# Reshaping an antibody against the DNA polymerase III theta subunit

The surface this antibody covers on the theta subunit of DNA polymerase III is mostly helical, with aromatic and aliphatic side chains set among glutamines and charged residues. All structures and outcomes here are computed rather than measured, so read every binding effect as a prediction.

The target: MTQNLANWPQEEKDKVNVDLAAAGVAFKERYNMPVIAEMVEREQPEALRDWFRQRLTQYRQASLSLSRLPYEPKLK

The starting antibody Fv: VH: QVQLVQSGAEVKKTGSSVKVSCKASGYSFITDNIHWVRQAPGQALEWMGHFLLVFGAIKYNDKFKGRVTLTVDRSMSTAYMELSSLRSEDTAMYYCKTEEPLSDYWGQGTMVTVSS VL: DIVMTQSPDSLAVSLGERATINCKSSQSLFESKLNLNLLTWYQQKPGQPPKLLIYWASTRVSGVPDRFSGSGSGTDFTLTISSLQAEDVAVYYCQNILSVPHTFGQGTKVEIK

Here is the predicted structure of the unmutated complex.
């Protein structure tokens, strides 16, 4: 079991950038900001689009957990 | 290599507070969730709360009735869990962890022993 | 809170035989917006932090041996070890990740018979 990509030179950097892109999509979606997830996905390196989709799903999961809880007015 | 390194074991008296640190290396705190989980000796795992870094939100297990405070120092890449009004039943191993669907990273644990 | 109930509490299985661990939730863990069952399985060996095995009910973490599989949906979930190995002796936990608090099951201890 390993998710040790942060320790690899370029692959680590690429995965972090893709992860940040996925987090950005989930953030915009939660706050009703304009974003098209499929267009952001196409901007990612083809080899990392599965990673993008998996991370986006995880961030969306976290966002839905917040939606099932009392409103948090200081999220801006 | 991602590592979560927690502060050392604590021995505390009932009624006091404890603050456990969790320092990340090789990992960005900005894009993940930090969870705190405890385990009393011989008992099941118990979820305490999480800090949702992407959303700037914190959620707690109501079982602790506001005794838990989670904070993050992003400049030090360190998360903190503070538990106040300690009781003997708070004696447990306290873990921090990240939330990753492909894999997860756990701290080594911090044993907190509460005695009168 | 969602109550997670595992069965059995402990299980003794001969090497190479199948181990089956059940987990039942008091509410459905299916999230239709994601089309996922939000349940994880952990393995914990003595003196170690837990290790993630399965997420989203059936997705194996990279590096986890193929003998581990997760199945089920809604309120009924199963972790199966198709051919028990010595290194699989551990306590196994399911966890609700649908809603706060992210409750764990009570654990299932797996031993060699």
């Amino acid at each position: 079991m390993t998710q040790n990509l942060a320790n690899w030179p370029q692959e680590e950097k690429d995965k972090v950038n893709v992860d940040l892109a996925a987090a950005g999509v989930a953030f915009k979606e939660r706050y009703n900001m304009p974003v098209i997830a499929e267009m952001v996905e196409r901007e990612q390196p083809e080899a990392l689009r599965d990673w993008f989709r998996q991370r986006l799903t995880q961030y969306r999961q976290a966002s839905l957990s917040l939606s099932r809880l009392p409103y948090e007015p200081k999220l801006k | 290599q991602v590592q979560l390194v927690q502060s050392g074991a604590e021995v505390k008296k009932t009624g006091s507070s404890v603050k456990v640190s969790c320092k990340a290396s090789g990992y960005s705190f900005i894009t993940d969730n930090i969870h705190w989980v405890r385990q009393a000796p011989g008992q099941a795992l118990e979820w305490m709360g999480h800090f949702l870094l992407v959303f700037g939100a914190i959620k707690y297990n109501d079982k602790f009735k506001g005794r838990v405070t989670l904070t993050v120092d992003r400049s030090m890449s360190t998360a903190y869990m503070e538990l106040s009004s300690l009781r003997s039943e708070d004696t447990a191993m306290y873990y921090c962890k990240t939330e990753e669907p492909l894999s997860d990273y756990w701290g080594q644990g911090t044993m907190v022993t509460v005695s009168s | 809170d969602i109550v997670m109930t595992q069965s059995p509490d402990s299980l003794a299985v001969s090497l190479g035989e199948r181990a089956t661990i059940n987990c039942k939730s008091s509410q459905s863990l299916f999230e239709s917006k994601l089309n996922l069952n939000l349940l994880t399985w952990y393995q914990q060996k003595p003196g170690q932090p837990p290790k993630l095995l399965i997420y989203w009910a059936s997705t194996r973490v990279s590096g986890v041996p193929d003998r581990f599989s997760g199945s089920g949906s809604g309120t009924d979930f199963t972790l199966t070890i198709s051919s028990l190995q010595a290194e699989d002796v551990a306590v196994y936990y399911c966890q609700n990740i649908l809603s706060v608090p992210h409750t764990f099951g009570q654990g299932t201890k797996v031993e060699i018979k």

Numbering runs sequentially along each chain, without an antibody numbering scheme. Antibody residues are marked heavy or light.

At the start, heavy Val54 and Phe55 cover a largely hydrophobic target patch that includes Ala23, Phe27, Tyr59 and Leu66. CDR-H3 lies along target Trp51 to Gln58, and the light chain gathers around target Gln61. Each round applies mutations to the running best.

## Round 1: heavy A57S and E100L

Would these mutations strengthen the antibody's grip?

Prediction: Yes, greatly. This becomes the running best.

In CDR-H3, heavy Glu100 forms a salt bridge with target Arg55, whereas leucine only grazes Arg55 and Gln58. In CDR-H2, serine loosens heavy Ala57's packing against target Leu66. The pose also shifts, letting CDR-H1 make backbone hydrogen bonds to target Gln3 and rest against Trp8. That new footing may outweigh the losses, though neither mutation can be credited alone.

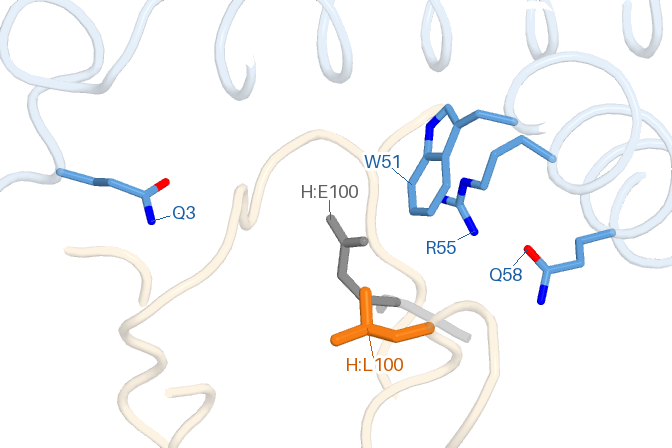
Heavy E100L, with the old side chain gray, the new one orange, and target Gln3, Trp51, Arg55 and Gln58 blue. In every panel, a dashed line is a polar contact in that particular model; the discussion ignores those that don't recur across predictions.

## Round 2: heavy G56N, E99D and S103G

True or false: this variant would outperform the running best.

Prediction: False, it would fall far short.

Beforehand, heavy Gly56 brushes target Pro73, heavy Glu99 brushes Arg55 and Gln61, and heavy Ser103 has no stable partner. The variant finds no reliable binding position, which such faint contacts do not explain.

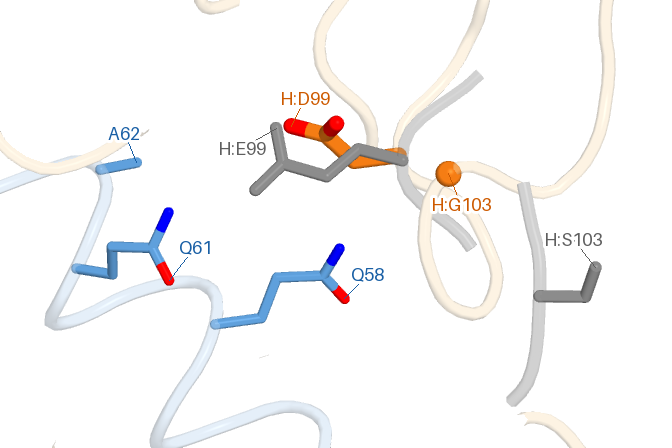
Heavy E99D and S103G with target Gln58, Gln61 and Ala62.

## Round 3: heavy E99D and light S99K

Is this variant a stronger binder than the running best?

Prediction: No, much weaker.

Aspartate keeps heavy Glu99's charge but shortens its reach, while lysine adds a positive charge at a CDR-L3 site with no regular target contact. The complex becomes uncertain, for no evident reason at the interface.

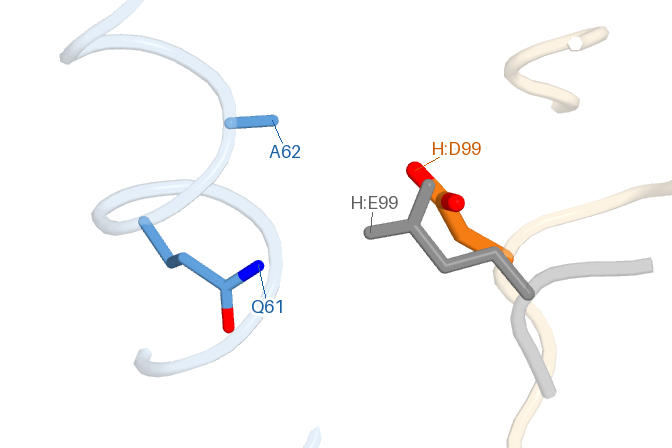
Heavy E99D with target Gln61 and Ala62.

## Round 4: heavy E99D and L102G

Good or bad for binding: this CDR-H3 pair?

Prediction: Very bad.

Glycine removes heavy Leu102's slight touch on target Gln54 and may loosen the loop. Again no dependable pose emerges. E99D is common to these setbacks, but always has company, so its guilt is unproven.

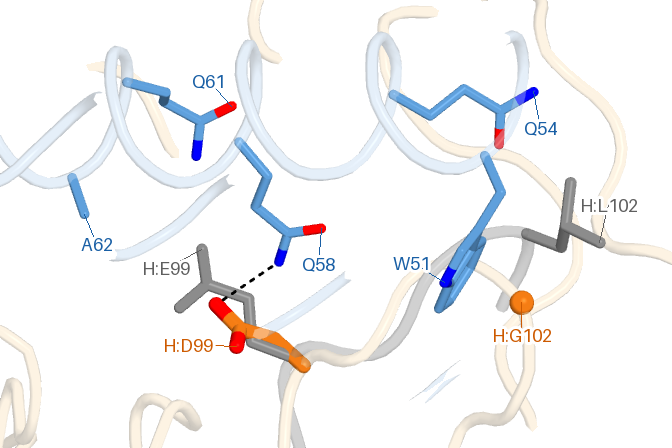
Heavy E99D and L102G with target Trp51, Gln54, Gln58, Gln61 and Ala62.

## Round 5: heavy Y27F and S57P, light L38H

Would this trio tighten the hold on the target?

Prediction: No, it weakens it sharply.

Heavy Tyr27 bonds to target Gln3 through its backbone, which phenylalanine could also do. Proline constrains CDR-H2 beside target Leu66, and histidine replaces a light-chain leucine packed against Gln61 with a more polar ring. Any of these could contribute to the unsettled pose.

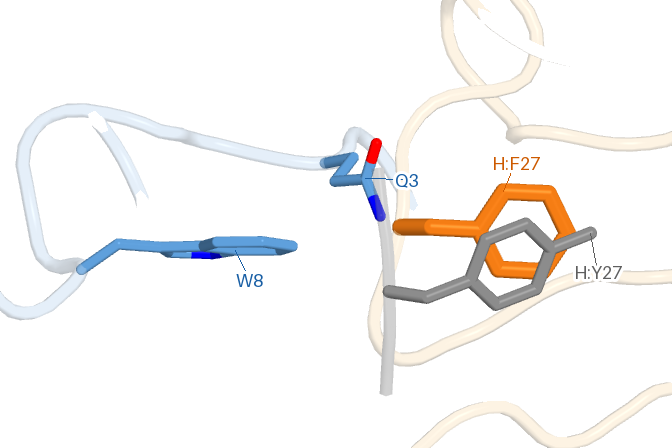
Heavy Y27F, overlaid on the earlier pose, with target Gln3 and Trp8.

## Round 6: heavy N33D, V54I and I58T

True or false: this variant would beat the running best.

Prediction: False, it would trail badly.

Heavy Val54 nestles against target Ala23 and Tyr59, where isoleucine may be too bulky. N33D puts a charge near target Ala62, while heavy Ile58 has no lasting contact. Without a trustworthy pose, crowding and charge remain guesses.

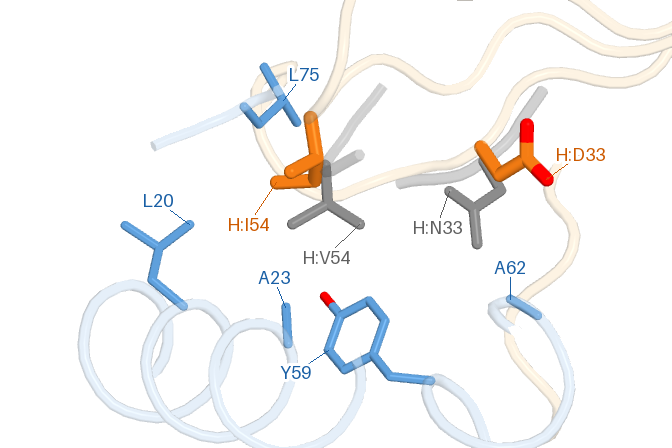
Heavy V54I and N33D, overlaid on the earlier pose, with target Leu20, Ala23, Tyr59, Ala62 and Leu75.

## Round 7: heavy Y27I and L53W

Does this variant bind more strongly than the running best?

Prediction: No, far more weakly.

Isoleucine removes the aromatic ring from the residue bonded to target Gln3, and tryptophan adds bulk at a CDR-H2 position without a stable target partner. Either might distort its loop, and the antibody no longer docks convincingly.

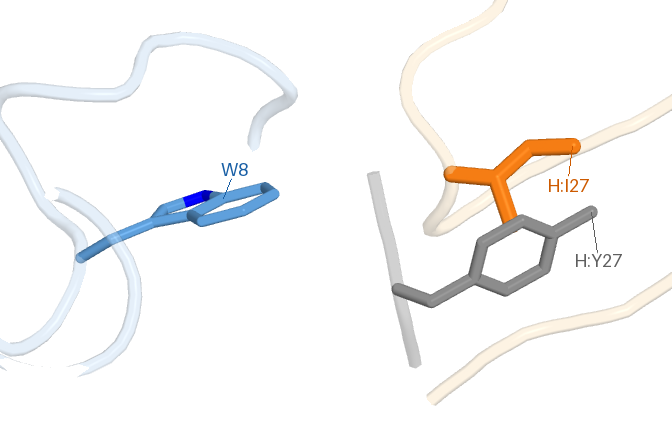
Heavy Y27I with target Trp8.

## Round 8: heavy S28L and L52V

Good or bad for binding: these two mutations?

Prediction: Bad.

Heavy Ser28 rests on target Trp8, while leucine meets Val16 instead. Shortening heavy Leu52 to valine gives up its contact with target Ala62. Hydrogen bonds from heavy Phe29 to target Gln3 and heavy Thr31 to Asp19 also disappear, suggesting that CDR-H1 sits less well.

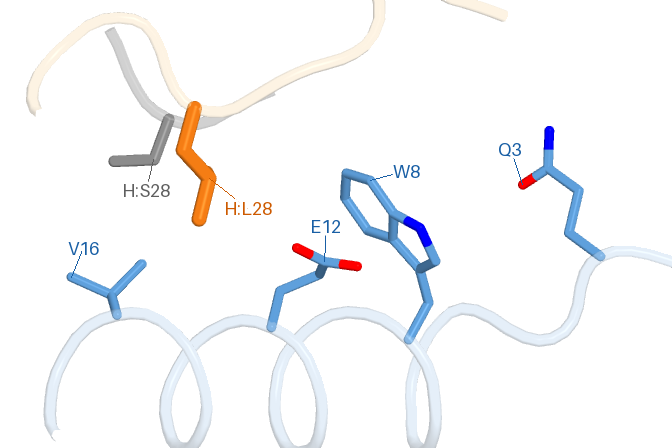
Heavy S28L with target Gln3, Trp8, Glu12 and Val16.

## Round 9: heavy D32L and light I97V

Would this pair strengthen the grip?

Prediction: Yes, by a wide margin. It becomes the running best.

Heavy position 32 has no consistent target contact before or after, and the smaller light Val97 eases away from target Gln61. The gains lie elsewhere: heavy Tyr27 now hydrogen bonds to target Asp19 and packs against Trp51, and heavy Ser28 meets Val16. Removing a charge from CDR-H1 may let that loop settle, but the mutations are not tested separately.

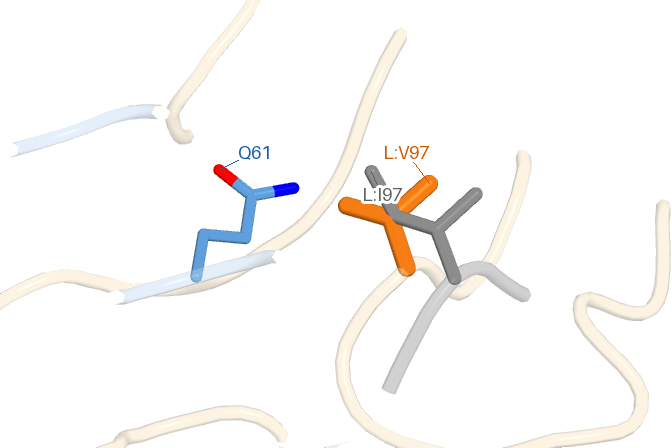
Light I97V with target Gln61.

## Round 10: heavy Y27R and E99G

True or false: this variant would outperform the running best.

Prediction: False, it would underperform.

Arginine might seem a natural partner for target Asp19, yet it keeps only Trp51, losing tyrosine's hydrogen bond and its packing on Val16 and Asp19. Glycine drops heavy Glu99's faint contacts, and heavy Thr31 loses hold of target Leu20 and Tyr59. A ring with a hydroxyl seems to suit this site better than a flexible cation.

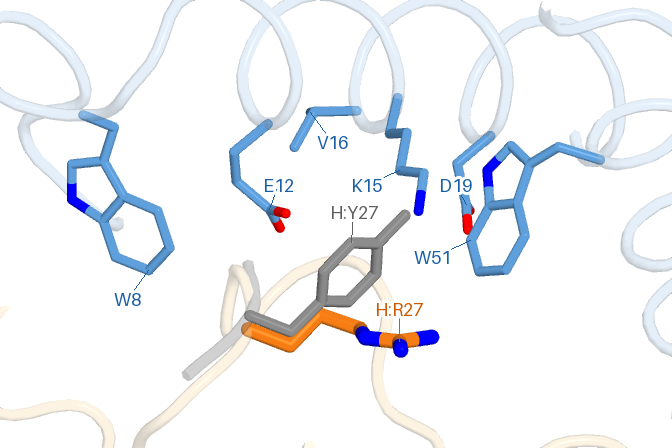
Heavy Y27R with target Trp8, Glu12, Lys15, Val16, Asp19 and Trp51.

## Round 11: heavy E99D and S103G

Is this variant a stronger binder than the running best?

Prediction: No, about equivalent, so the running best stays.

Heavy Asp99 still skims target Gln58 but no longer Arg55, and heavy position 103 stays off the target. Heavy Phe55 regains target Ala62, while heavy Tyr27 loses Trp51 and backbone bonds to Arg55 and Gln58 go. E99D is therefore tolerable in this setting, despite the earlier setbacks.

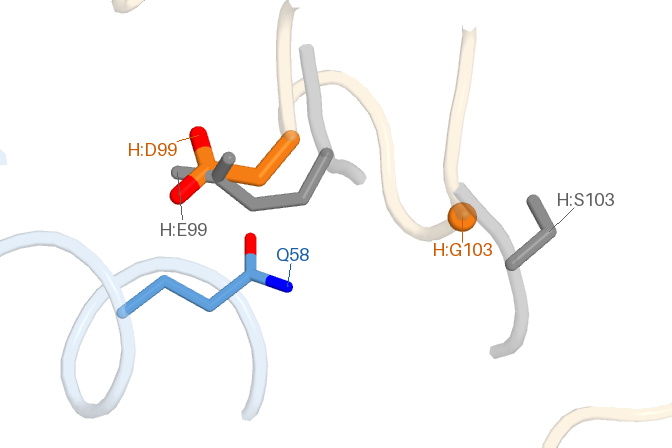
Heavy E99D and S103G with target Gln58.

## Round 12: heavy F55T and light L36K

Good or bad for binding: this pairing?

Prediction: Severely bad.

Heavy Phe55 spreads across target Ala23, Phe27, Tyr59, Ser63 and Leu66, a surface that small, polar threonine can hardly cover. Light Leu36 only skirts target Thr57. Losing the ring is the likelier reason no credible pose remains, although the lysine may contribute.

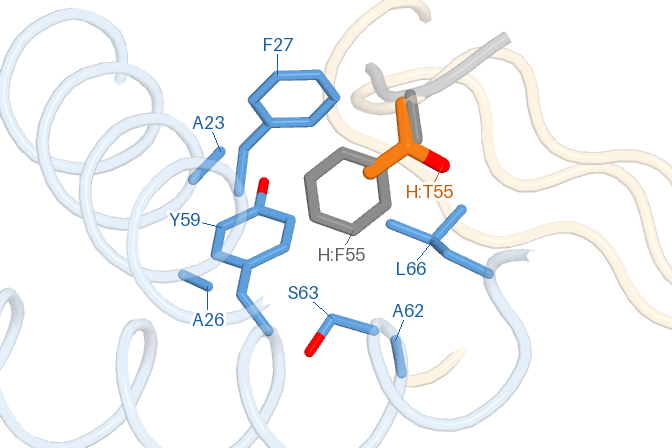
Heavy F55T, overlaid on the earlier pose, with target Ala23, Ala26, Phe27, Tyr59, Ala62, Ser63 and Leu66.

## Round 13: heavy Y27F, H50V and L102P

Would these mutations improve the hold?

Prediction: No, they weaken it.

Heavy Phe27 keeps target Trp51 and reaches Lys15 and Gln3, but lacks a hydroxyl for Asp19. Valine cannot reproduce heavy His50's hydrogen bond to target Ser65, and heavy Pro102 leaves Gln54. The lost polar anchors plausibly cost more than the new contacts return.

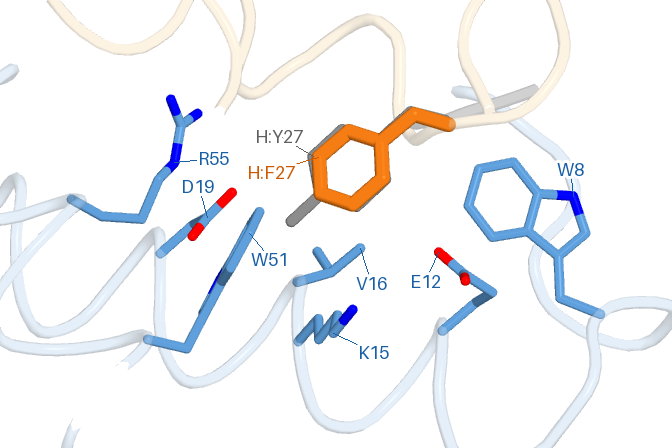
Heavy Y27F with target Trp8, Glu12, Lys15, Val16, Asp19, Trp51 and Arg55.

## Round 14: heavy I30P and light L34G

True or false: this variant would surpass the running best.

Prediction: False, it would be far behind.

Glycine strips away light Leu34's packing against target Arg60 and Gln61. Proline replaces heavy Ile30, marginally in contact with target Leu20, and may bend CDR-H1. Either could explain why the binding position becomes unclear.

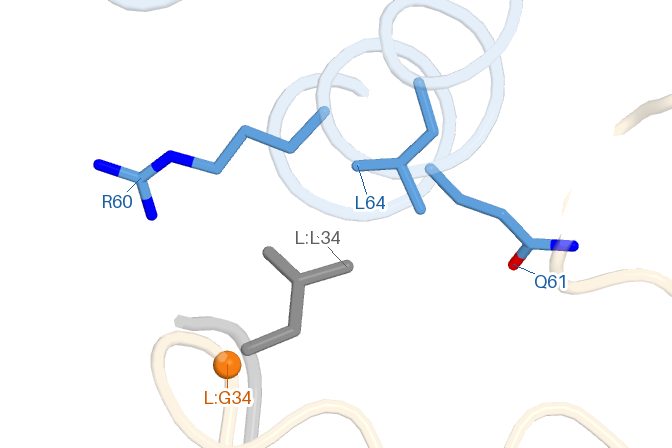
Light L34G, overlaid on the earlier pose, with target Arg60, Gln61 and Leu64.

## Round 15: heavy G56N, light V61A and S99K

Is this variant a stronger binder than the running best?

Prediction: Yes, stronger, and it takes over as the running best.

None of these positions, in CDR-H2, CDR-L2 and CDR-L3, holds a target contact before or after, so contacts cannot explain the gain. G56N and S99K each appeared in a much weaker predicted binder earlier, suggesting that background and companion mutations matter.

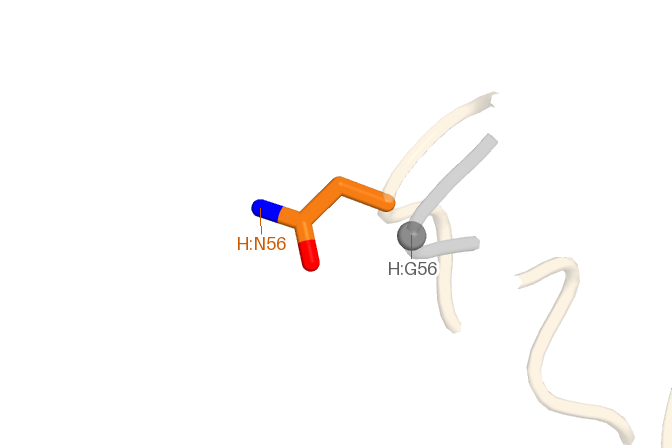
Heavy G56N, with no target residue near enough to draw.

## The final design

The round 15 variant is the best overall, predicted to bind far better than the start, with a confidently modeled interface. It carries heavy D32L, G56N, A57S and E100L, plus light V61A, I97V and S99K.

Its sequence: VH: QVQLVQSGAEVKKTGSSVKVSCKASGYSFITLNIHWVRQAPGQALEWMGHFLLVFNSIKYNDKFKGRVTLTVDRSMSTAYMELSSLRSEDTAMYYCKTELPLSDYWGQGTMVTVSS VL: DIVMTQSPDSLAVSLGERATINCKSSQSLFESKLNLNLLTWYQQKPGQPPKLLIYWASTRASGVPDRFSGSGSGTDFTLTISSLQAEDVAVYYCQNVLKVPHTFGQGTKVEIK

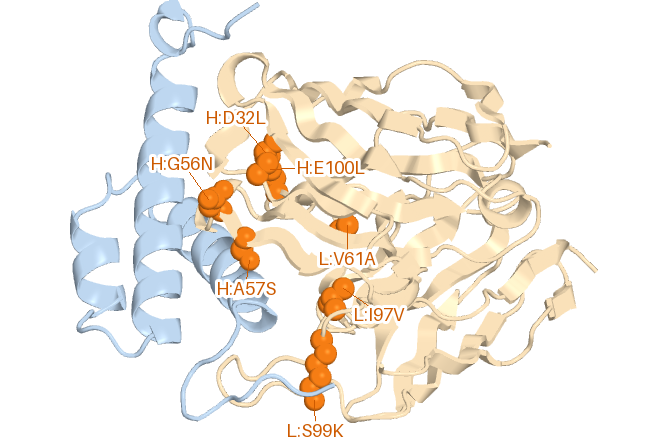
The final complex, with the target pale blue, the antibody pale orange and the mutated side chains as orange spheres.

## What this target wants

The predictions favor an aromatic anchor in each of CDR-H1 and CDR-H2. Heavy Tyr27 offers a ring to target Trp51 and a hydrogen bond to Asp19, which heavy Thr31 also engages. Heavy Phe55, flanked by compact Val54 and Leu52, covers the hydrophobic patch around target Phe27 and Tyr59.

Nonpolar heavy Leu100 and Pro101 suit target Trp51 and Arg55, where the original salt bridge appears dispensable. Polar heavy His50 and Lys59 hydrogen bond to target Ser65 and Ser67. Light Leu34, Leu38 and Trp56 supply hydrophobic bulk around target Gln61, with the tryptophan adding a hydrogen bond.

The predictions argue against replacing heavy Tyr27, shrinking heavy Phe55, heavy Leu52 or light Leu34, or adding prolines to these loops. Because every mutation comes in a group, those warnings are inferences. Positions away from the target deserve attention too, since changing them can accompany a predicted gain.